Target, a restriction endonuclease from Actinomycetes (possibly one domain of it): MADWHARKEAGDRHEHRVARELEERGWTVQLCGQGTYPAAIQRALSRTDSQLRQFPDLIAARGTDVITIDAKTRMHSLHTGRYTISRKCLIAGLHFLGAHAPIPLYYVFGQMGVLTPAEVMHYGSIGFRHPSGSYYLVNSHLAHRFDDVFGAPVNSMTA
Starting binder, a minibinder of 86 residues: MTEKQQSQQAIVRALGAFFPTEEAILLEELDRQAEERRARGLPDADPDWGGLTHAEKRVALAEVFQAMRDENAALLRKFEEENRRR

Predicted starting complex, target first:
Amino acid sequence: MADWHARKEAGDRHEHRVARELEERGWTVQLCGQGTYPAAIQRALSRTDSQLRQFPDLIAARGTDVITIDAKTRMHSLHTGRYTISRKCLIAGLHFLGAHAPIPLYYVFGQMGVLTPAEVMHYGSIGFRHPSGSYYLVNSHLAHRFDDVFGAPVNSMTA
Amino acid sequence: MTEKQQSQQAIVRALGAFFPTEEAILLEELDRQAEERRARGLPDADPDWGGLTHAEKRVALAEVFQAMRDENAALLRKFEEENRRR
Repeated sequence: MADWHARKEAGDRHEHRVARELEERGWTVQLCGQGTYPAAIQRALSRTDSQLRQFPDLIAARGTDVITIDAKTRMHSLHTGRYTISRKCLIAGLHFLGAHAPIPLYYVFGQMGVLTPAEVMHYGSIGFRHPSGSYYLVNSHLAHRFDDVFGAPVNSMTA
Repeated sequence: MTEKQQSQQAIVRALGAFFPTEEAILLEELDRQAEERRARGLPDADPDWGGLTHAEKRVALAEVFQAMRDENAALLRKFEEENRRR
């Protein structure tokens, strides 16, 4: 059941890394995002501004604890130390949480920092208007460490 | 039941709960795109979909989700059988 790891397309490397890091920490992980659909459906979705077109990239469980993850490759400049999330993405995440509570949703960024949609709303500031719409900026210092949220690697416990 | 089996079962159950919402979102998007194509005067048969019409796209999407539901239900039944053997 590692067929979800066979998805190695351009732009999917962060998602794959997040899945692997979760697996190393004892999570069972599966791709569940719209990237698992037939290519024609993916193209149709990529050409829309629909606020509801985004769905979490990954679902994971450790026992009965089920979580979902949206792997965010977008980053603001490393000079500013801020993560970015489009307003459209945040609205989709909040809609998902409302529809499927109590299953949590986590954003995992390129440096493996972790934020929830609520934390983005609480800490975030609105950036300047962009051609693709407004966005939120969150200081990366406010993000949780990956291991604090998802646990330590099981294979690294020998040291 | 092992923790990995328990985790797999939990994922399968959660995905089954997600499917109706995801299908509805995608159907709405297909309808929106068909409306846009009609407004632009484009033929209903869509080259990006191998020539499928709007109605055929809706059927194809429904069949994809039905297949996923059937696979999901089969996995849940298999897990229930394995749990009874303990």

The binder sits across a mixed patch of the target. Part of the patch is greasy: Ile41, Ala44, Leu45 and Leu52 on one side, Ile59, Phe96 and Ile103 on the other. Around these lie polar and charged residues, including Tyr37, Arg47, Thr48, Arg62 and His100. The binder's helix 1 covers most of this ground. Near its start, Glu3 lies against Arg62 and Gly63, and Ser7 hydrogen-bonds to the backbone of Ala61 and Gly63. Ile11, Leu15 and Phe18 cover the strand residues around Ile59, and Glu22, Ile25 and Leu26 continue towards Tyr37, Leu45 and Leu52. The loop between the helices brings Asp48 to Arg47 and Trp49 to Ile41 and Ala44, while helix 2 adds Val64 and Phe65 near Pro38 and Tyr37.

All structures and binding outcomes on this page come from a model; none has been measured.

Each trial is compared with the running best, which at first is the starting binder.

## Trial 1: E3D + T21P

Both replacements are in helix 1. Glu3 lies against the target's Arg62 and Gly63, and Thr21 against His100.

Logged E3D + T21P. Predicted affinity for the target: worsened. The running best stays as it is.

Asp3 keeps the negative charge but is shorter, and only a light touch on Gly63 remains. Pro21 has no lasting contact with the target. Elsewhere, Glu22 leaves Phe55 and Leu26 leaves Tyr37, while Val64, Phe65 and Met68 in helix 2 each gain a neighbor. Proline fits poorly inside a helix, so T21P may carry much of the cost, but the pair can't be separated here.

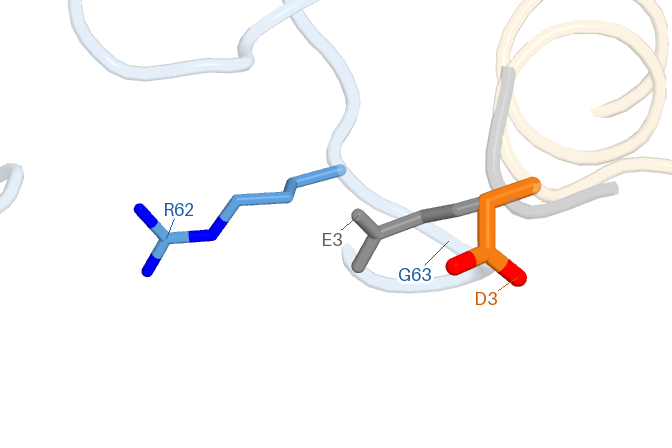
Close-up of E3D, with the old side chain gray, the new one orange, and the target's Arg62 and Gly63 blue. Dashes in these pictures mark polar contacts in a single prediction; the text follows the consensus of the predictions, so the two can differ.

## Trial 2: A17S + D48E

Ala17, in helix 1, only grazes the target's His100. Asp48, in the loop, forms a salt bridge with Arg47.

Helix 1 and loop, A17S + D48E in the binder — predicted to strengthen binding to the target. Both replacements are carried forward into the new running best.

Glu48 keeps the salt bridge to Arg47, and Ser17 touches His100 as lightly as alanine did. Nearby, Thr21 gains a hydrogen bond to His100 and Glu22 reaches Leu52, while Leu26 leaves Tyr37. Glutamate has the same charge as aspartate on a longer side chain, which may suit Arg47, but the trial doesn't show which replacement helps.

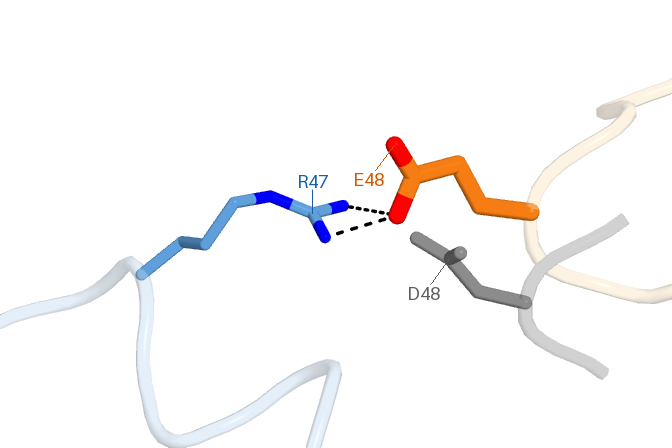
Close-up of D48E, with the target's Arg47.

## Trial 3: L15K + L26F

Leu15 rests on the target's Ile59. Leu26 sits among Ile41, Leu45 and Leu52. Both are greasy contacts made from helix 1.

Consider L15K + L26F. Relative to the running best, the predicted affinity of this binder for the target is greatly lowered. Neither replacement is kept.

The model finds no reliable placement for this variant, so there are no new contacts to read. A likely reason is the charge that lysine brings to a greasy spot beside Ile59, though L26F could also contribute.

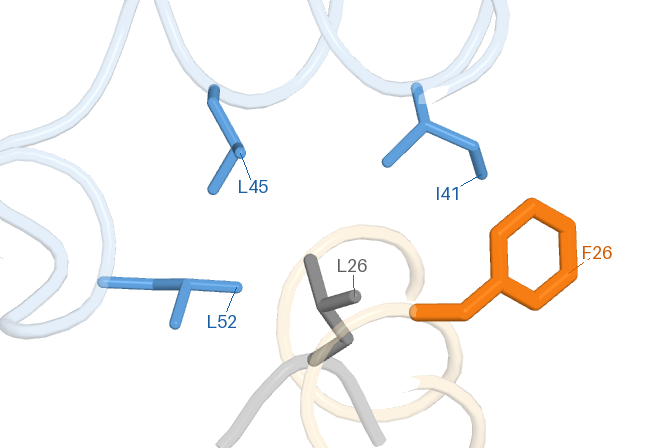
Close-up of L26F, the variant laid onto the earlier design's pose, with the target's Ile41, Leu45 and Leu52.

## Trial 4: R32S

Arg32, late in helix 1, makes a hydrogen bond to the target's Thr48.

Checked R32S in silico; it looks like a wash. The running best keeps Arg32.

Ser32 is much shorter and has no lasting contact with the target. The hydrogen bond to Thr48 therefore seems to add little to the predicted binding, perhaps because it sits in a polar area where water can take its place.

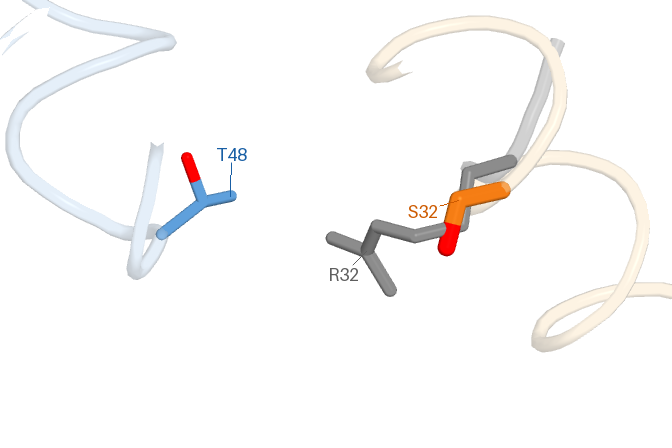
Close-up of R32S, with the target's Thr48.

## Trial 5: E48A + F65Y

Glu48 holds the salt bridge to the target's Arg47. Phe65, in helix 2, lightly touches Tyr37.

E48A + F65Y, predicted binding outlook: likely negative. The running best is unchanged.

Ala48 has no charge to offer and only brushes Arg47, while Tyr65 touches Tyr37 much as phenylalanine did. Thr21 loses its hydrogen bond to His100, Leu26 leaves Ile41, and Gln33 loses its bond to the backbone of Ala44. Phe19 and Leu75 pick up contacts with Phe55 and Gln30. Losing the salt bridge is a plausible cause, though F65Y is not ruled out.

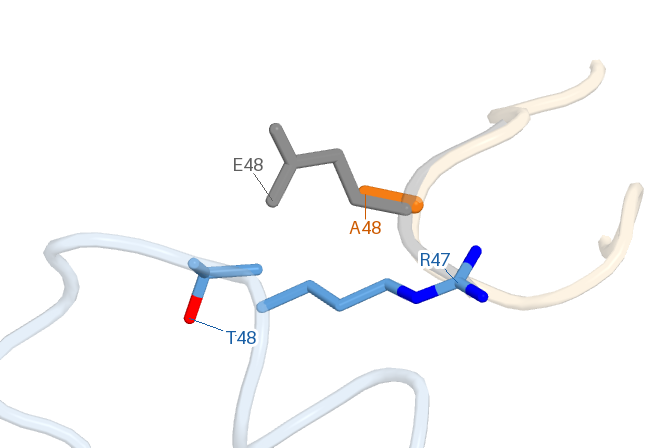
Close-up of E48A, the old binder laid onto the new pose, with the target's Arg47 and Thr48.

## Trial 6: L61K

Leu61, in helix 2, has a slight contact with the target's Ile41.

Against the target, L61K makes for a much worse binder, according to the model. Leu61 stays.

Lys61 points to Thr48 instead, again with only slight contact. Farther off, Thr21 and Glu22 lose their hydrogen bonds to His100 and Tyr37, and Leu26 leaves Ile41. So large a drop from so small a contact suggests that a charge is poorly tolerated beside this greasy patch.

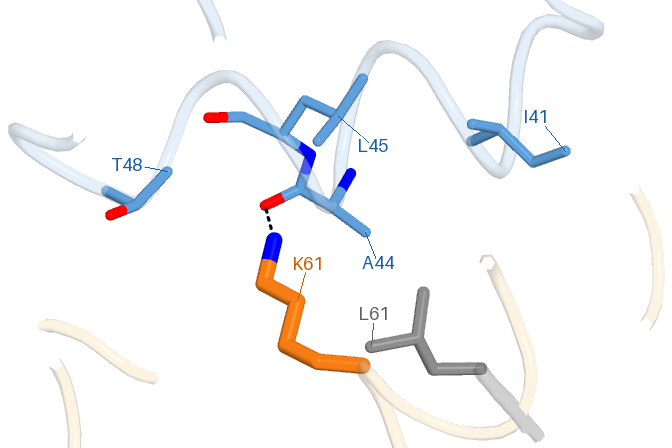
Close-up of L61K, with the target's Ile41, Ala44, Leu45 and Thr48.

## Trial 7: F18I

Phe18 is the binder's broadest single contact, touching the target's Phe55, Ile59, Thr68, Phe96, His100 and Ile103.

Logged F18I. Predicted affinity for the target: worsened. Phe18 stays in the running best.

Ile18 still meets Phe55, Phe96, His100 and Ile103 but no longer reaches Ile59 or Thr68. The whole pose shifts: Glu22 trades Tyr37 and Leu52 for His100, and Glu29 moves against Leu52. Isoleucine is greasy but smaller and not aromatic, so it probably fills this broad site less well.

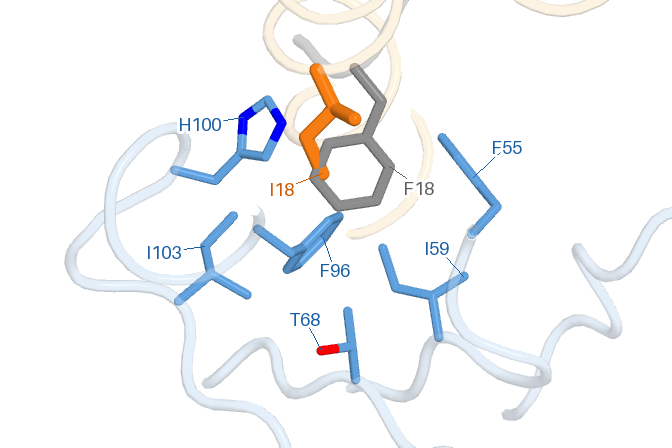
Close-up of F18I, with the target's Phe55, Ile59, Thr68, Phe96, His100 and Ile103.

## Trial 8: L26F

This is one half of the pair from trial 3, now alone. Leu26 touches the target's Ile41, Leu45 and Leu52.

Single replacement in helix 1, L26F in the binder — predicted to weaken binding to the target. Leu26 stays.

Phe26 keeps Leu45 and Leu52 but swaps Ile41 for Tyr37. Thr21 loses its hydrogen bond to His100, and Glu22 leaves Leu52. The bulkier ring may simply fit less well than leucine. The drop is smaller than in trial 3, which suggests that L15K did harm of its own there.

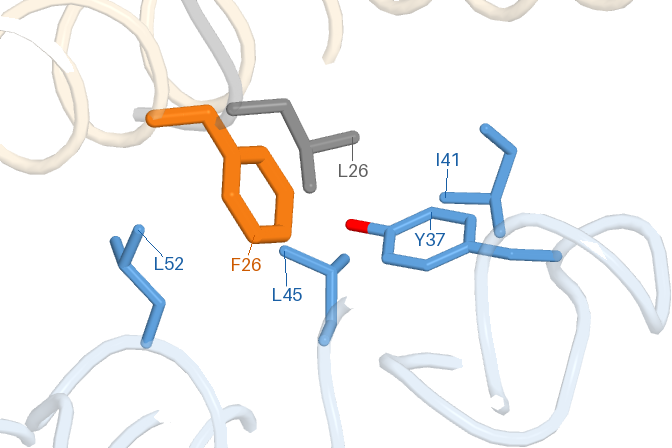
Close-up of L26F, with the target's Tyr37, Ile41, Leu45 and Leu52.

## Trial 9: Q8E

Gln8, near the start of helix 1, only skims the target's Thr28.

Consider Q8E. Relative to the running best, the predicted affinity of this binder for the target is more or less the same, neither raised nor lowered. The replacement is not carried forward.

Glu8 meets Thr28 just as lightly, and Glu48 settles more closely against Arg47. With so little contact at position 8, the added charge probably has little to act on.

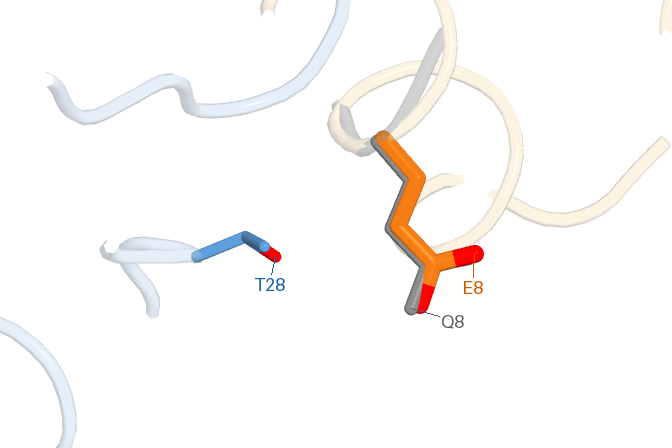
Close-up of Q8E, with the target's Thr28.

## Trial 10: E29S

Glu29, in helix 1, lies against the target's Thr48 and hydrogen-bonds to it.

Checked E29S in silico; it looks like a binder upgrade. Ser29 joins Ser17 and Glu48 in the new running best.

Ser29 meets Ser50 instead, with both a contact and a hydrogen bond. Arg32 now bonds to the backbone of Asp49, and Gln33 moves its bond from the backbone of Ala44 to that of Arg47. Leu26 shifts from Leu45 to Ala44, and the salt bridge between Glu48 and Arg47 is lost. The smaller side chain may let the binder settle more closely against this polar loop.

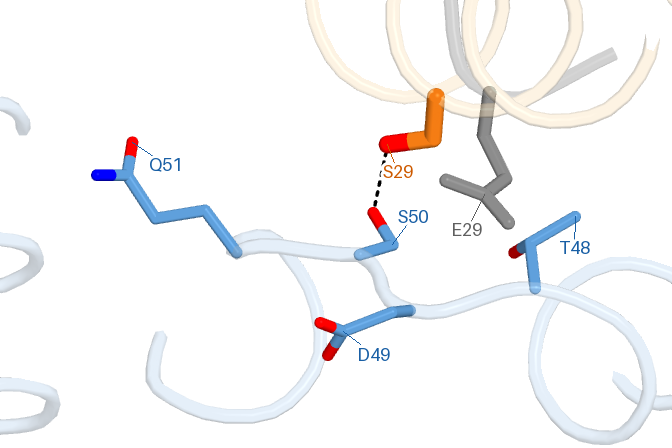
Close-up of E29S, with the target's Thr48, Asp49, Ser50 and Gln51.

## Trial 11: L26A + E48Q

In the new running best, Leu26 rests on the target's Ala44. Glu48 now bonds to Arg47 through its own backbone.

L26A + E48Q, predicted binding outlook: likely negative. The running best stays put.

Ala26 touches Thr48, and Gln48 keeps the backbone bond to Arg47. Glu22 gains hydrogen bonds to Ser50, His100 and the backbone of Gln51 but gives up Tyr37, and Phe18 leaves Thr68. Alanine offers much less greasy surface than leucine, which may matter most, but E48Q also removes a negative charge near Arg47.

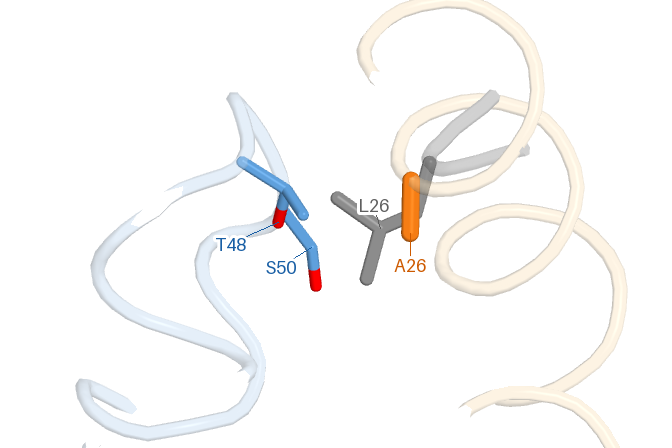
Close-up of L26A, the old binder laid onto the new pose, with the target's Thr48 and Ser50.

## Trial 12: L15M

Leu15 rests on the target's Ile59, as it did in trial 3, but here it is replaced alone and by another greasy residue.

Against the target, L15M makes for a far worse binder in the prediction. Leu15 stays.

Met15 keeps Ile59 and even adds Cys32. Leu26, Ser29 and Leu61 gain contacts with Leu45, Thr48 and Ile41, while Phe18 leaves Thr68 and Glu22 leaves Tyr37 and Leu52. These contacts don't explain so large a drop. Methionine's longer, more flexible side chain may fit poorly.

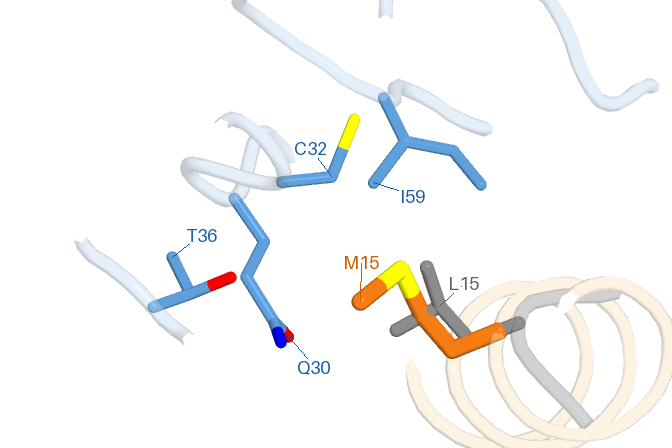
Close-up of L15M, with the target's Gln30, Cys32, Thr36 and Ile59.

## Trial 13: E3L

Glu3 now lies against the target's Gly63, with Arg62 close by.

Logged E3L. Predicted affinity for the target: worsened, by a wide margin. Glu3 stays.

Leu3 rests on Arg62 instead. The salt bridge between Glu48 and Arg47 returns, and Leu26 and Leu61 gain greasy contacts, yet Phe18 and Glu22 lose the same ones as in trial 12. Leucine has no negative charge to set against Arg62, a likely part of the cost.

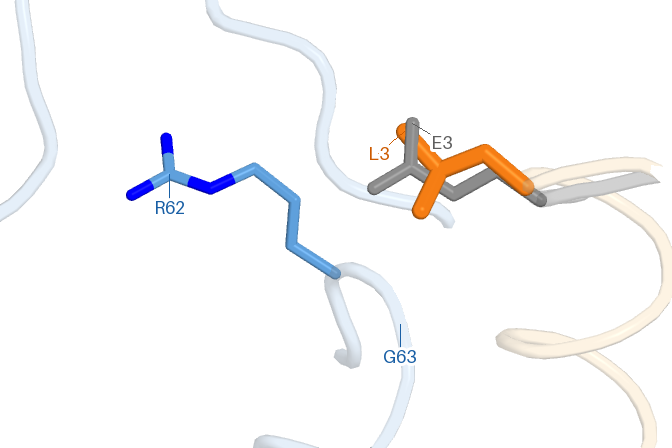
Close-up of E3L, with the target's Arg62 and Gly63.

## Trial 14: L15Q + F18M

Leu15 rests on the target's Ile59. Phe18 touches Ile59, Thr68, Phe96, His100 and Ile103.

Two neighbors in helix 1, L15Q + F18M in the binder — predicted to weaken binding to the target severely. Neither is carried forward.

The model gives no dependable pose, so the new side chains can't be assigned contacts. Glutamine puts a polar group at a greasy spot and methionine gives up the aromatic ring. Either could be to blame.

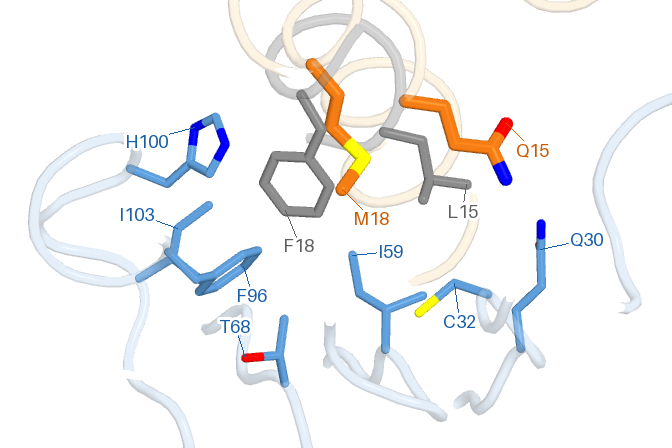
Close-up of L15Q and F18M, the variant laid onto the earlier design's pose, with the target's Gln30, Cys32, Ile59, Thr68, Phe96, His100 and Ile103.

## Trial 15: S29Y

Ser29 touches the target's Ser50 and hydrogen-bonds to it.

Consider S29Y. Relative to the running best, the predicted affinity of this binder for the target is lowered by a large step. Ser29 stays.

Tyr29 lies against Thr48, and the hydrogen bond to Ser50 is gone. Glu22 loses Tyr37, and Ile25 leaves Gln51. Tyrosine is probably too bulky for a place where a small side chain lets the binder sit close.

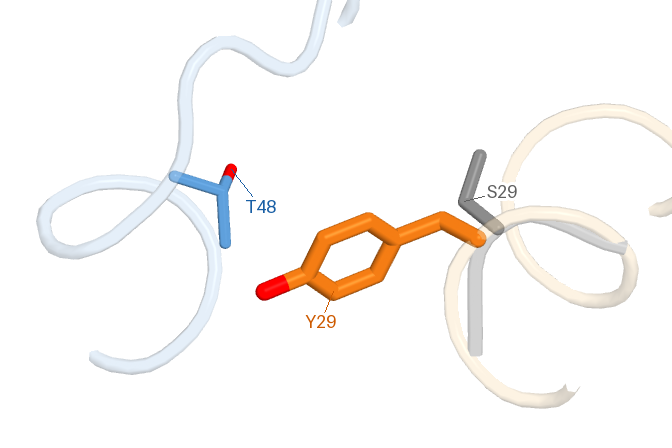
Close-up of S29Y, the old binder laid onto the new pose, with the target's Thr48.

## The overall best

The overall best is the running best from trial 10, the starting binder with A17S + D48E + E29S. Its predicted binding is far better than that of the starting binder.

Final binder: MTEKQQSQQAIVRALGSFFPTEEAILLESLDRQAEERRARGLPDADPEWGGLTHAEKRVALAEVFQAMRDENAALLRKFEEENRRR

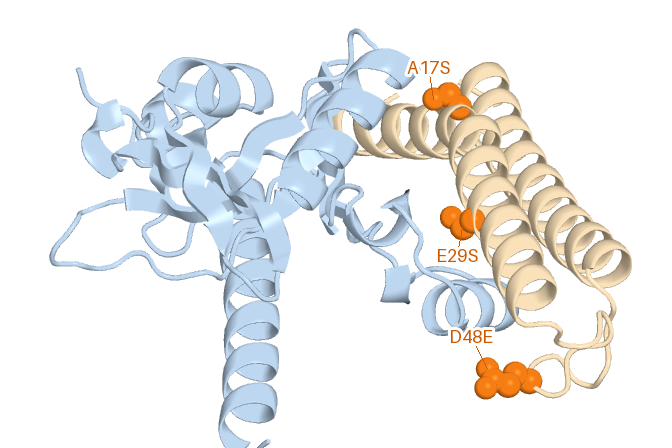
The whole final complex, target pale blue and binder pale orange, with the side chains that differ from the starting binder as orange spheres.

## What this target wants from a binder

The predictions favor a helix with a greasy stripe. Leucine at 15, beside the target's Ile59, looks demanding: even methionine is costly alone, and the pairs with lysine or glutamine there also fail. Position 18 favors phenylalanine, since isoleucine weakens binding and the pair with methionine fares badly. Leucine suits position 26 better than phenylalanine, and probably better than alanine, which was tried only in a pair. Position 61 should stay greasy and uncharged.

Polar places have their own needs. Glutamate is favored at 3, near Arg62; leucine is much worse, and aspartate is doubtful because it came with T21P. Position 29, facing the loop from Thr48 to Ser50, favors a small polar serine over glutamate and, by far, over tyrosine. An acid at 48, near Arg47, is a reasonable choice, but every replacement there came with another, so its value is not isolated.

Positions 8 and 32 look tolerant, although Arg32 was tested before E29S gave it a new partner. Ser7, Ile11, Ile25 and Trp49 also touch the target but were never replaced, so only their contacts speak for them. The main things to avoid are charge in the greasy stripe, bulk at 29, and the assumption that a similar side chain, or one that keeps its contacts, will do as well.